# A minibinder against protein-L-isoaspartate O-methyltransferase 1

The binder covered a patch of beta strands and adjoining loops on bacterial protein-L-isoaspartate O-methyltransferase 1. There, arginines and glutamates lay beside valines, leucines and a phenylalanine. The binder, 94 residues long, met this surface with its third and fourth helices.

Target sequence: MTLSEADARNLALRALDRLGGPQAVYRSPRHPFSPTGMRVFTLDDVEIRIRYGEISSPAVIELAGYVFEIREDELILLFRPPSP

Starting binder: LKALEALSRFLEEVVREEPEARRYRRQLYDLVSAFMRGSIERREALQRFYQILWELRSLLRRRGKPEEYIEMVMDRLKDLFFAYLDEVRRARRQ

In silico complex, binder last:
Amino acid sequence: MTLSEADARNLALRALDRLGGPQAVYRSPRHPFSPTGMRVFTLDDVEIRIRYGEISSPAVIELAGYVFEIREDELILLFRPPSP
Amino acid sequence: LKALEALSRFLEEVVREEPEARRYRRQLYDLVSAFMRGSIERREALQRFYQILWELRSLLRRRGKPEEYIEMVMDRLKDLFFAYLDEVRRARRQ
């Protein structure tokens, strides 16, 4: 079943809550090596991928074909899967 | 930039496996060119990138490629493109 954008956004917010907020999605400037900070896990039977960047690099969350850019207080839609 | 060279080489491998992917290789090169000359911002570049990936995934599925292969292609392109964006950001700060 394809998730609605609203359901996908809510799931993404819950995923961010699980990770502890904004600092968990950004790579530390002092990390000796972390070319891709990615976490993969499952929430409500949906695979969720979170890709981390440096402070100004995009941090995104991918689930069910949706891609959101992670901001401090909002998720900005980058891509919505085409309708079935 | 090292990530851009690696991206180019990987795209040649994908096109060798599936020649119809040449149009998505061109779209990716056009995207990189537009971003490098400042015609589009990072967010738009990401939006276009994910659109190209969706279309490429659809092509590879239609061409009957194994799901494991398709997953590898998608993950590799994402890793390389994000590395490219990081390299550009670092170069512009210097």
């Amino acid at each position: 079943m394809t998730l609605s954008e609203a359901d996908a956004r809510n799931l993404a917010l819950r995923a961010l809550d699980r990770l502890g907020g904004p600092q968990a999605v950004y790579r530390s400037p002092r990390h000796p090596f972390s070319p891709t900070g990615m976490r993969v896990f499952t929430l409500d039977d949906v695979e969720i991928r979170i890709r981390y960047g440096e402070i100004s690099s995009p941090a995104v969350i991918e689930l069910a074909g949706y891609v959101f850019e992670i901001r401090e207080d909002e998720l900005i839609l980058l891509f919505r899967p085409p309708s079935p | 930039l090292k990530a851009l060279e690696a991206l180019s080489r990987f795209l040649e491998e994908v096109v060798r496996e599936e020649p119809e992917a040449r149009r998505y290789r061109r779209q990716l090169y056009d995207l990189v060119s537009a971003f490098m000359r400042g015609s589009i911002e990072r967010r738009e570049a990401l939006q276009r990138f994910y659109q190209i990936l969706w279309e490429l995934r659809s092509l590879l599925r239609r061409r009957g490629k194994p799901e494991e292969y398709i997953e590898m292609v998608m993950d590799r392109l994402k890793d390389l493109f994000f590395a490219y964006l990081d390299e550009v950001r670092r170069a512009r700060r210097q």

All structures here were computed, so every binding effect is a prediction rather than a measurement.

## Trial 1: R42Q, F82L, R89K

In the model, R42Q, F82L and R89K rendered the binder less sticky than the start. On helix 4, Phe82 had packed against the target's Arg51 and Val60, whereas leucine only grazed that arginine. Lys89 traded a salt bridge with target Glu54 for a backbone hydrogen bond to Ser56. The whole binder also shifted, blurring the cause.

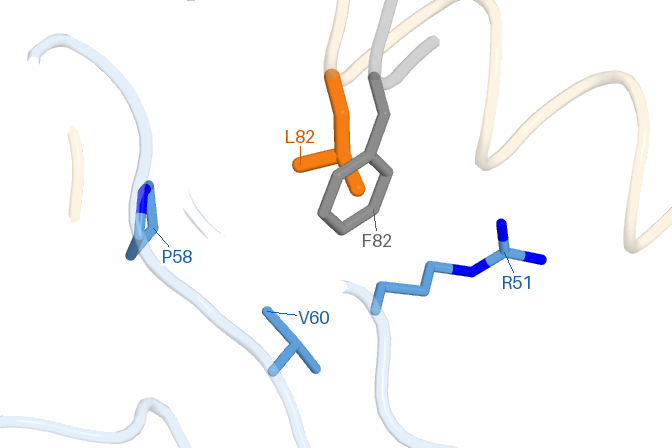
F82L beside target Arg51, Pro58 and Val60, with the old side chain gray, the new one orange and target residues blue. In every panel, a dashed line is a polar contact in that particular model; the text counts only contacts that most of the models share.

## Trial 2: R42Q, Q51R

The way I saw it, R42Q with Q51R was a predicted gain for binding, and both were carried forward. On helix 3, Gln42 brushed the target's Ser56 and Pro58, where arginine had made no steady contact. The binder's new Arg51 packed on target Phe79, as glutamine had. Neither change could claim the credit alone.

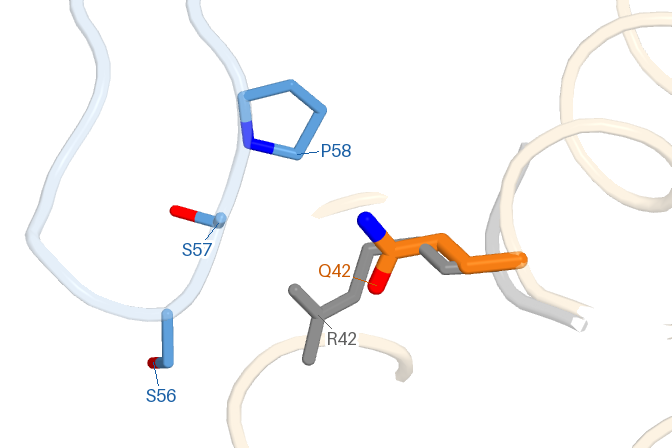
R42Q near target Ser56, Ser57 and Pro58.

## Trial 3: E68S, F82H

E68S with F82H was computed to be unfavorable for binding. Position 68 made no steady contact either way. His82 kept target Arg51 but lost Val60, perhaps because a smaller, polar ring suits valine poorly. The binder's Tyr50 also lost its hold on target Val60 and Glu62.

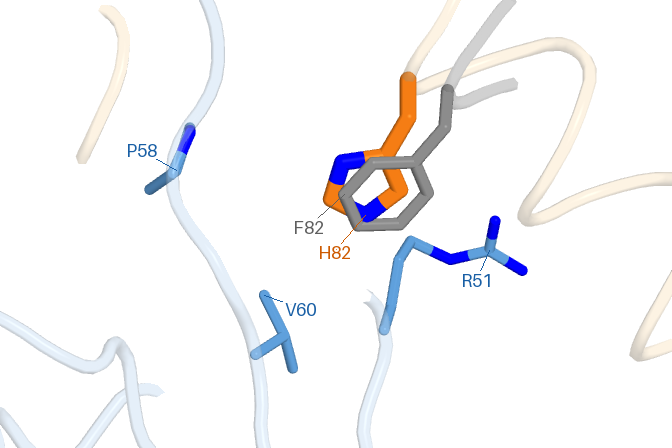
F82H with target Arg51, Pro58 and Val60.

## Trial 4: R51S, K78E, F82Y

Benchmarked against the running best, the R51S, K78E, F82Y variant ranked lower for predicted binding. Lys78 had formed a salt bridge with target Glu62, so glutamate probably replaced attraction with repulsion. Tyr82 packed on target Arg51 and Ser57 but left Val60, while the binder's Ser51 still met Phe79.

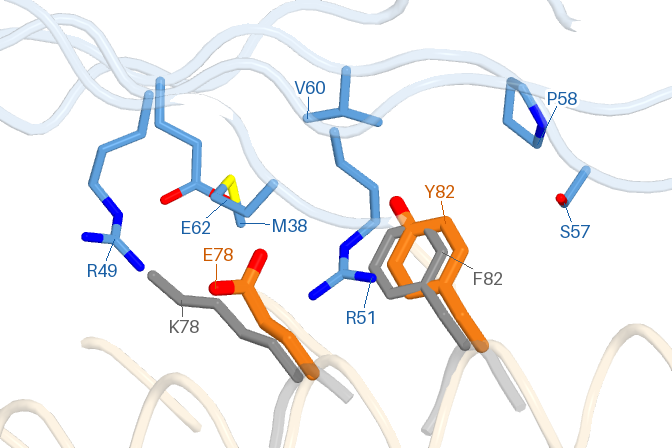
F82Y and K78E among target Arg51, Ser57, Val60 and Glu62.

## Trial 5: S33G, E71D

S33G and E71D left the modelled binder about as sticky as before, and were not kept. Position 33, on helix 2, lay outside the interface. The shorter Asp71 lost the salt bridge to target Arg49, suggesting that this pairing mattered little.

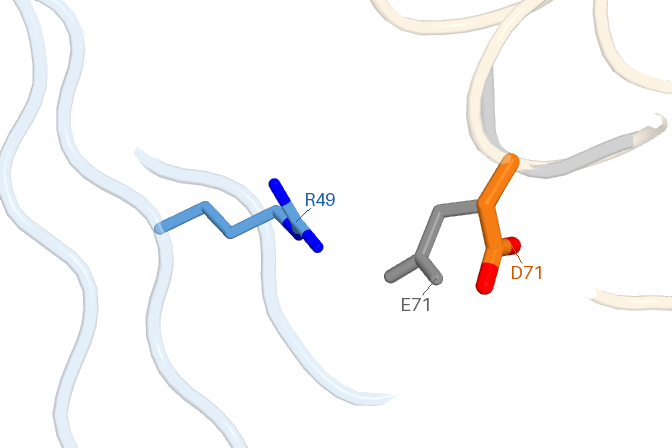
E71D near target Arg49.

## Trial 6: D75N, F82H

I read D75N with F82H as a predicted loss for binding. Neutral Asn75 gave up a salt bridge with target Arg49. Histidine again missed Val60, and the binder's Tyr50 again let go of Glu62, hinting that the two aromatic positions worked together.

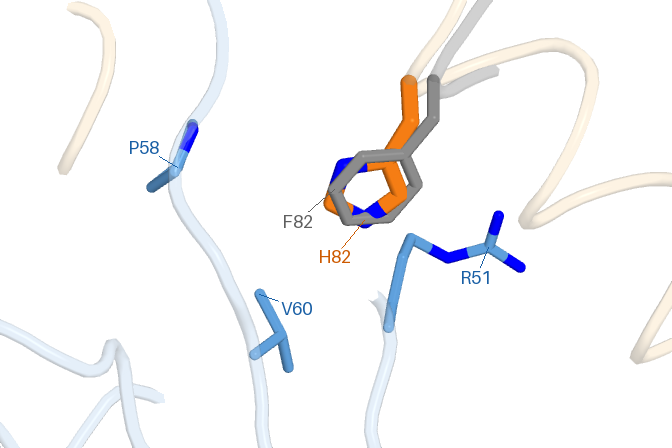
F82H beside target Arg51, Pro58 and Val60.

## Trial 7: Q42E, L46I, Q47S

Q42E, L46I and Q47S were together unfavorable for predicted binding. Leu46 had spanned the target's Pro58 and Leu78; isoleucine, branching nearer the backbone, reached only Leu78. Ser47 swapped packing on Leu78 for a hydrogen bond to its backbone, and Glu42 just grazed Pro58. Thinner nonpolar packing may have been the cost.

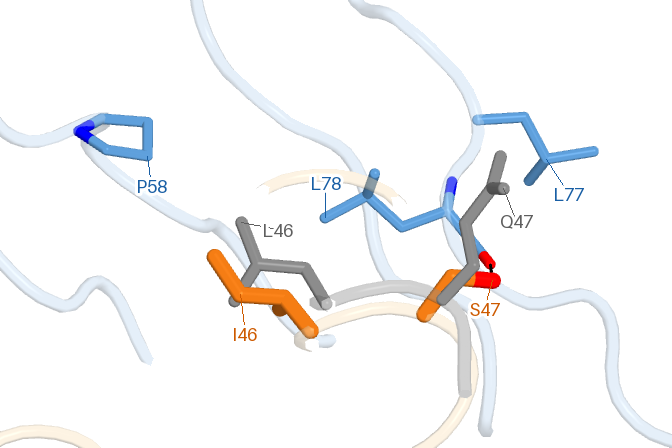
L46I and Q47S with target Pro58, Leu77 and Leu78.

## Trial 8: R51V, K78R, F82I

Against the running best, the R51V, K78R, F82I variant ranked far lower for computed binding. Arg78 kept the bridge to target Glu62 but brought its positive charge near the target's Arg49 and Arg51. Ile82 lost the ring's packing, while Val51 stayed on target Phe79. Repulsion and poor filling plausibly added up.

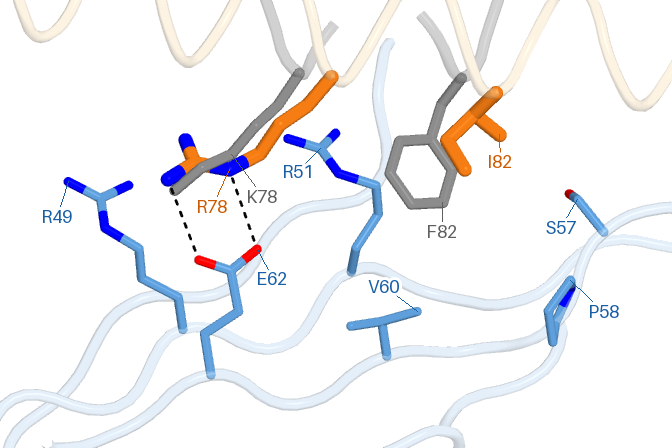
K78R and F82I among target Arg49, Arg51, Val60 and Glu62.

## Trial 9: L46I, F82P, R89M

L46I, F82P and R89M made the binder less sticky in the prediction. Pro82 had no steady target contact, and proline tends to disturb helices. Ile46 again held just one of its two partners, this time Pro58. Met89 lost the hydrogen bond that arginine, in the running best, made to target Ser56.

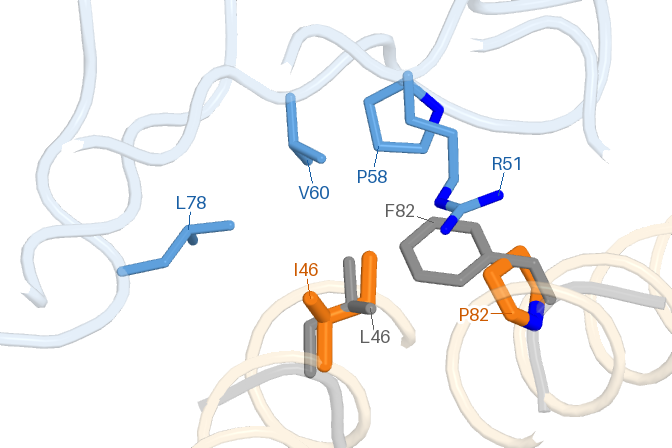
L46I and F82P near target Arg51, Pro58, Val60 and Leu78.

## Trial 10: F82V, D86E

To my eye, F82V with D86E was a loss for modelled binding. Valine seemed too short, merely brushing target Ser57. Glu86, like aspartate, hydrogen-bonded to Ser57 but kept a negative charge near target Glu54. The binder's Tyr50 once more lost Glu62.

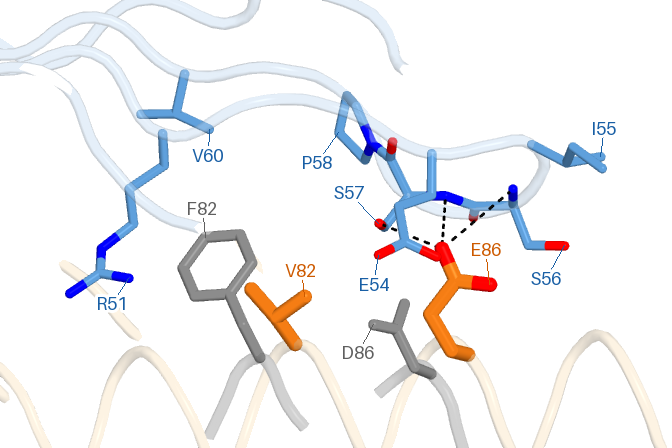
D86E and F82V with target Arg51, Glu54, Ser57 and Val60.

## Trial 11: R61K, D86A, R89N

R61K, D86A and R89N were predicted to be favorable for binding, and all joined the running best. Ala86 gave up the hydrogen bond to target Ser57, but shed the like charge near Glu54 and packed on Ser56. Asn89 preserved the backbone hydrogen bond to Ser56, and Lys61 stayed out of contact. The binder's Phe82 gained target Pro58. Relieved repulsion was a plausible explanation, though no change was isolated.

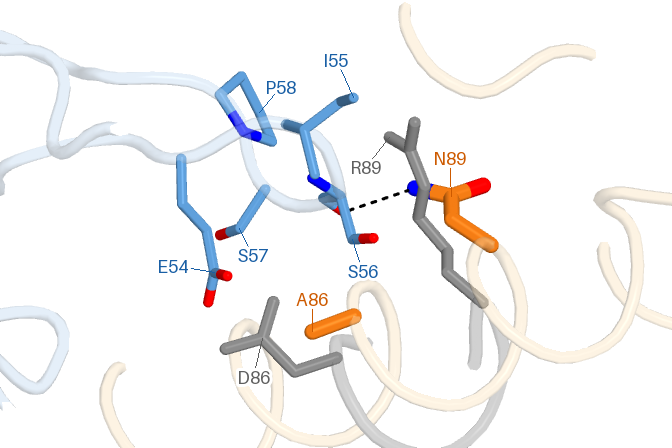
D86A and R89N along the target loop from Glu54 to Pro58.

## Trial 12: Y50F, R51A, R90K

Benchmarked against the running best, the Y50F, R51A, R90K variant ranked about equally for predicted binding and was set aside. Phe50 lost the hydrogen bond to target Glu62, but kept Val67, Leu78 and Phe79 and added Val60. The ring apparently mattered more than the hydroxyl. Even Ala51 still touched Phe79, and position 90 stayed marginal.

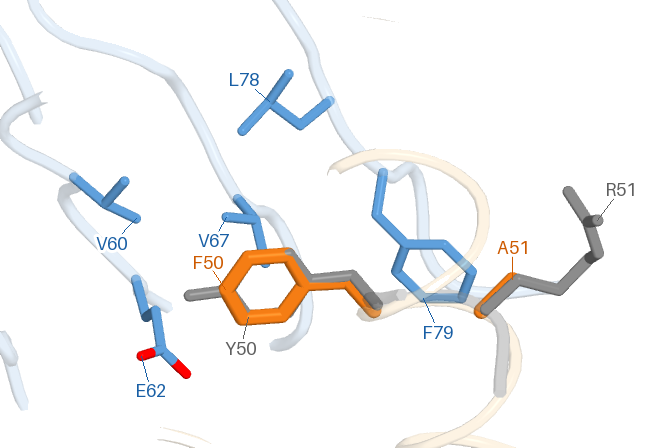
Y50F and R51A with target Val60, Glu62, Val67, Leu78 and Phe79.

## Trial 13: Q47R, E71D

In the model, Q47R and E71D rendered the binder no more or less sticky, so neither was kept. Arg47 still packed on target Leu78 and added a hydrogen bond to the backbone of Leu77, without evident benefit. Asp71 lost what was by then only a glancing contact with target Arg49.

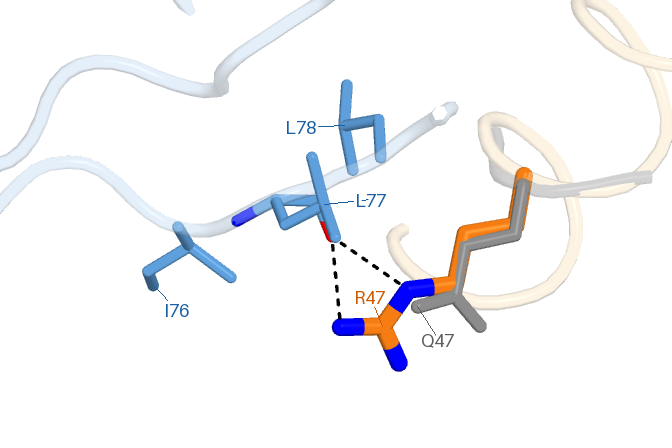
Q47R beside target Ile76, Leu77 and Leu78.

## Trial 14: Y50M, D75E, D79P

As I saw it, Y50M, D75E and D79P amounted to a large predicted loss. Met50 kept target Val67 and Phe79 but lost Leu78 and Glu62. Pro79 gave up a salt bridge to target Arg51 and may have strained helix 4. A new bridge from Glu75 to target Arg49 did not compensate.

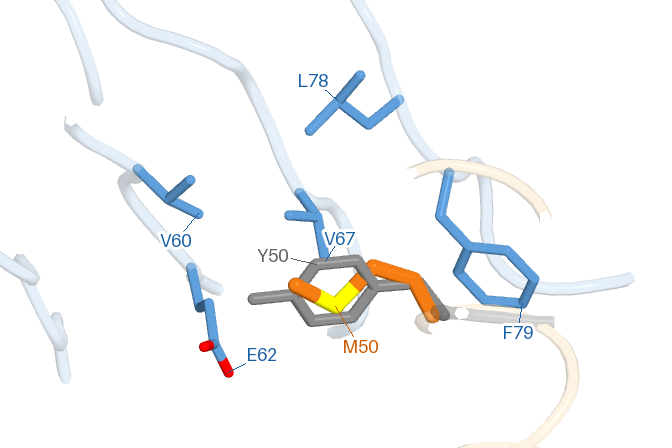
Y50M with target Glu62, Val67, Leu78 and Phe79.

## Trial 15: Q47Y, K78Q, D79E

Q47Y, K78Q and D79E were unfavorable for computed binding. Tyr47 packed on target Phe79 instead of Leu78. Gln78 reduced the Glu62 salt bridge to a hydrogen bond, and Glu79 only skimmed target Arg51. Losing both charge pairs was a likely cause.

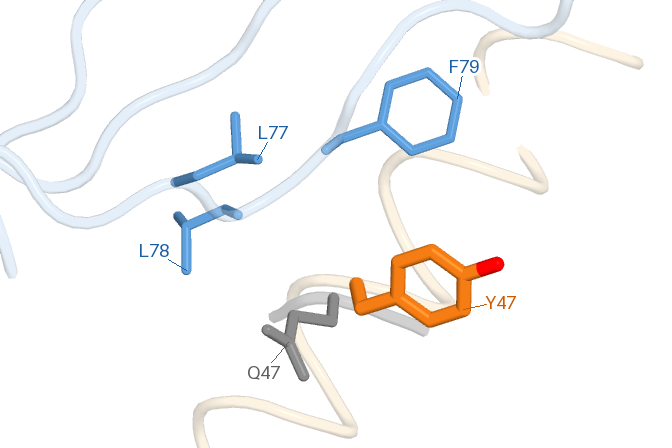
Q47Y near target Leu77, Leu78 and Phe79.

## Trial 16: Q47M, Y50L, R90N

Against the running best, the Q47M, Y50L, R90N variant ranked far lower for predicted binding. Leu50 kept tyrosine's nonpolar partners and lost the Glu62 hydrogen bond, as phenylalanine had, so the missing flat ring was a suspect. Met47 stayed on target Leu78, and Asn90 remained marginal. Elsewhere, the binder's Trp54 lost Pro81 and its Phe82 lost Pro58. These contacts only partly explained so large a drop.

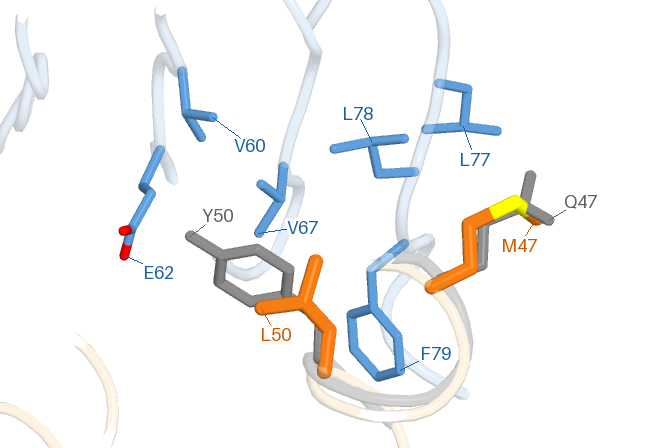
Y50L and Q47M with target Glu62, Val67, Leu78 and Phe79.

## What this target wants

The best design came from trial 11 and carried R42Q, Q51R, R61K, D86A and R89N. Its predicted binding ranked far above the start, with a confidently modelled interface.

Final binder: LKALEALSRFLEEVVREEPEARRYRRQLYDLVSAFMRGSIEQREALQRFYRILWELRSLLKRRGKPEEYIEMVMDRLKDLFFAYLAEVNRARRQ

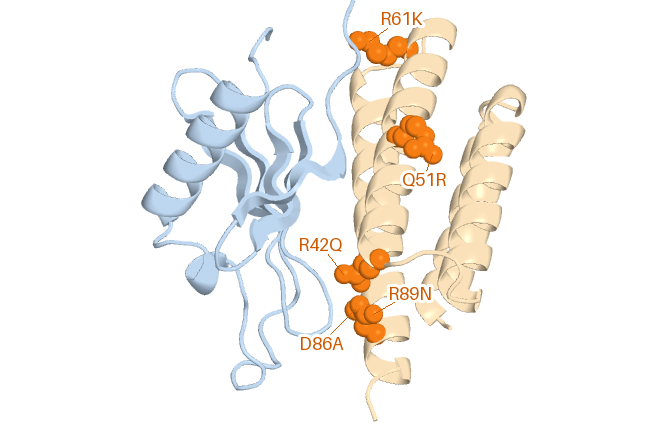
The final complex, target pale blue and binder pale orange, with side chains that differ from the start as orange spheres.

Most changes came in groups, so these lessons are inferences. The predictions favored an aromatic ring at binder position 50, over the target's Val67, Leu78 and Phe79. They favored phenylalanine at 82, against target Arg51, Pro58 and Val60; every variant replacing it ranked lower. The binder's Leu46 and Trp54 completed the nonpolar contact, although tryptophan was never varied.

Among charges, they favored binder Lys78 opposite Glu62 and binder Asp79 opposite the target's Arg51. Beside the target's Ser56 loop, a small neutral residue at 86 and a hydrogen-bond donor at 89 fared best. Binder positions 51, 71 and 90 looked more tolerant. The predictions argued against non-aromatic residues at 50, prolines in helix 4, and like charges facing the target's Glu54, Glu62 or arginines.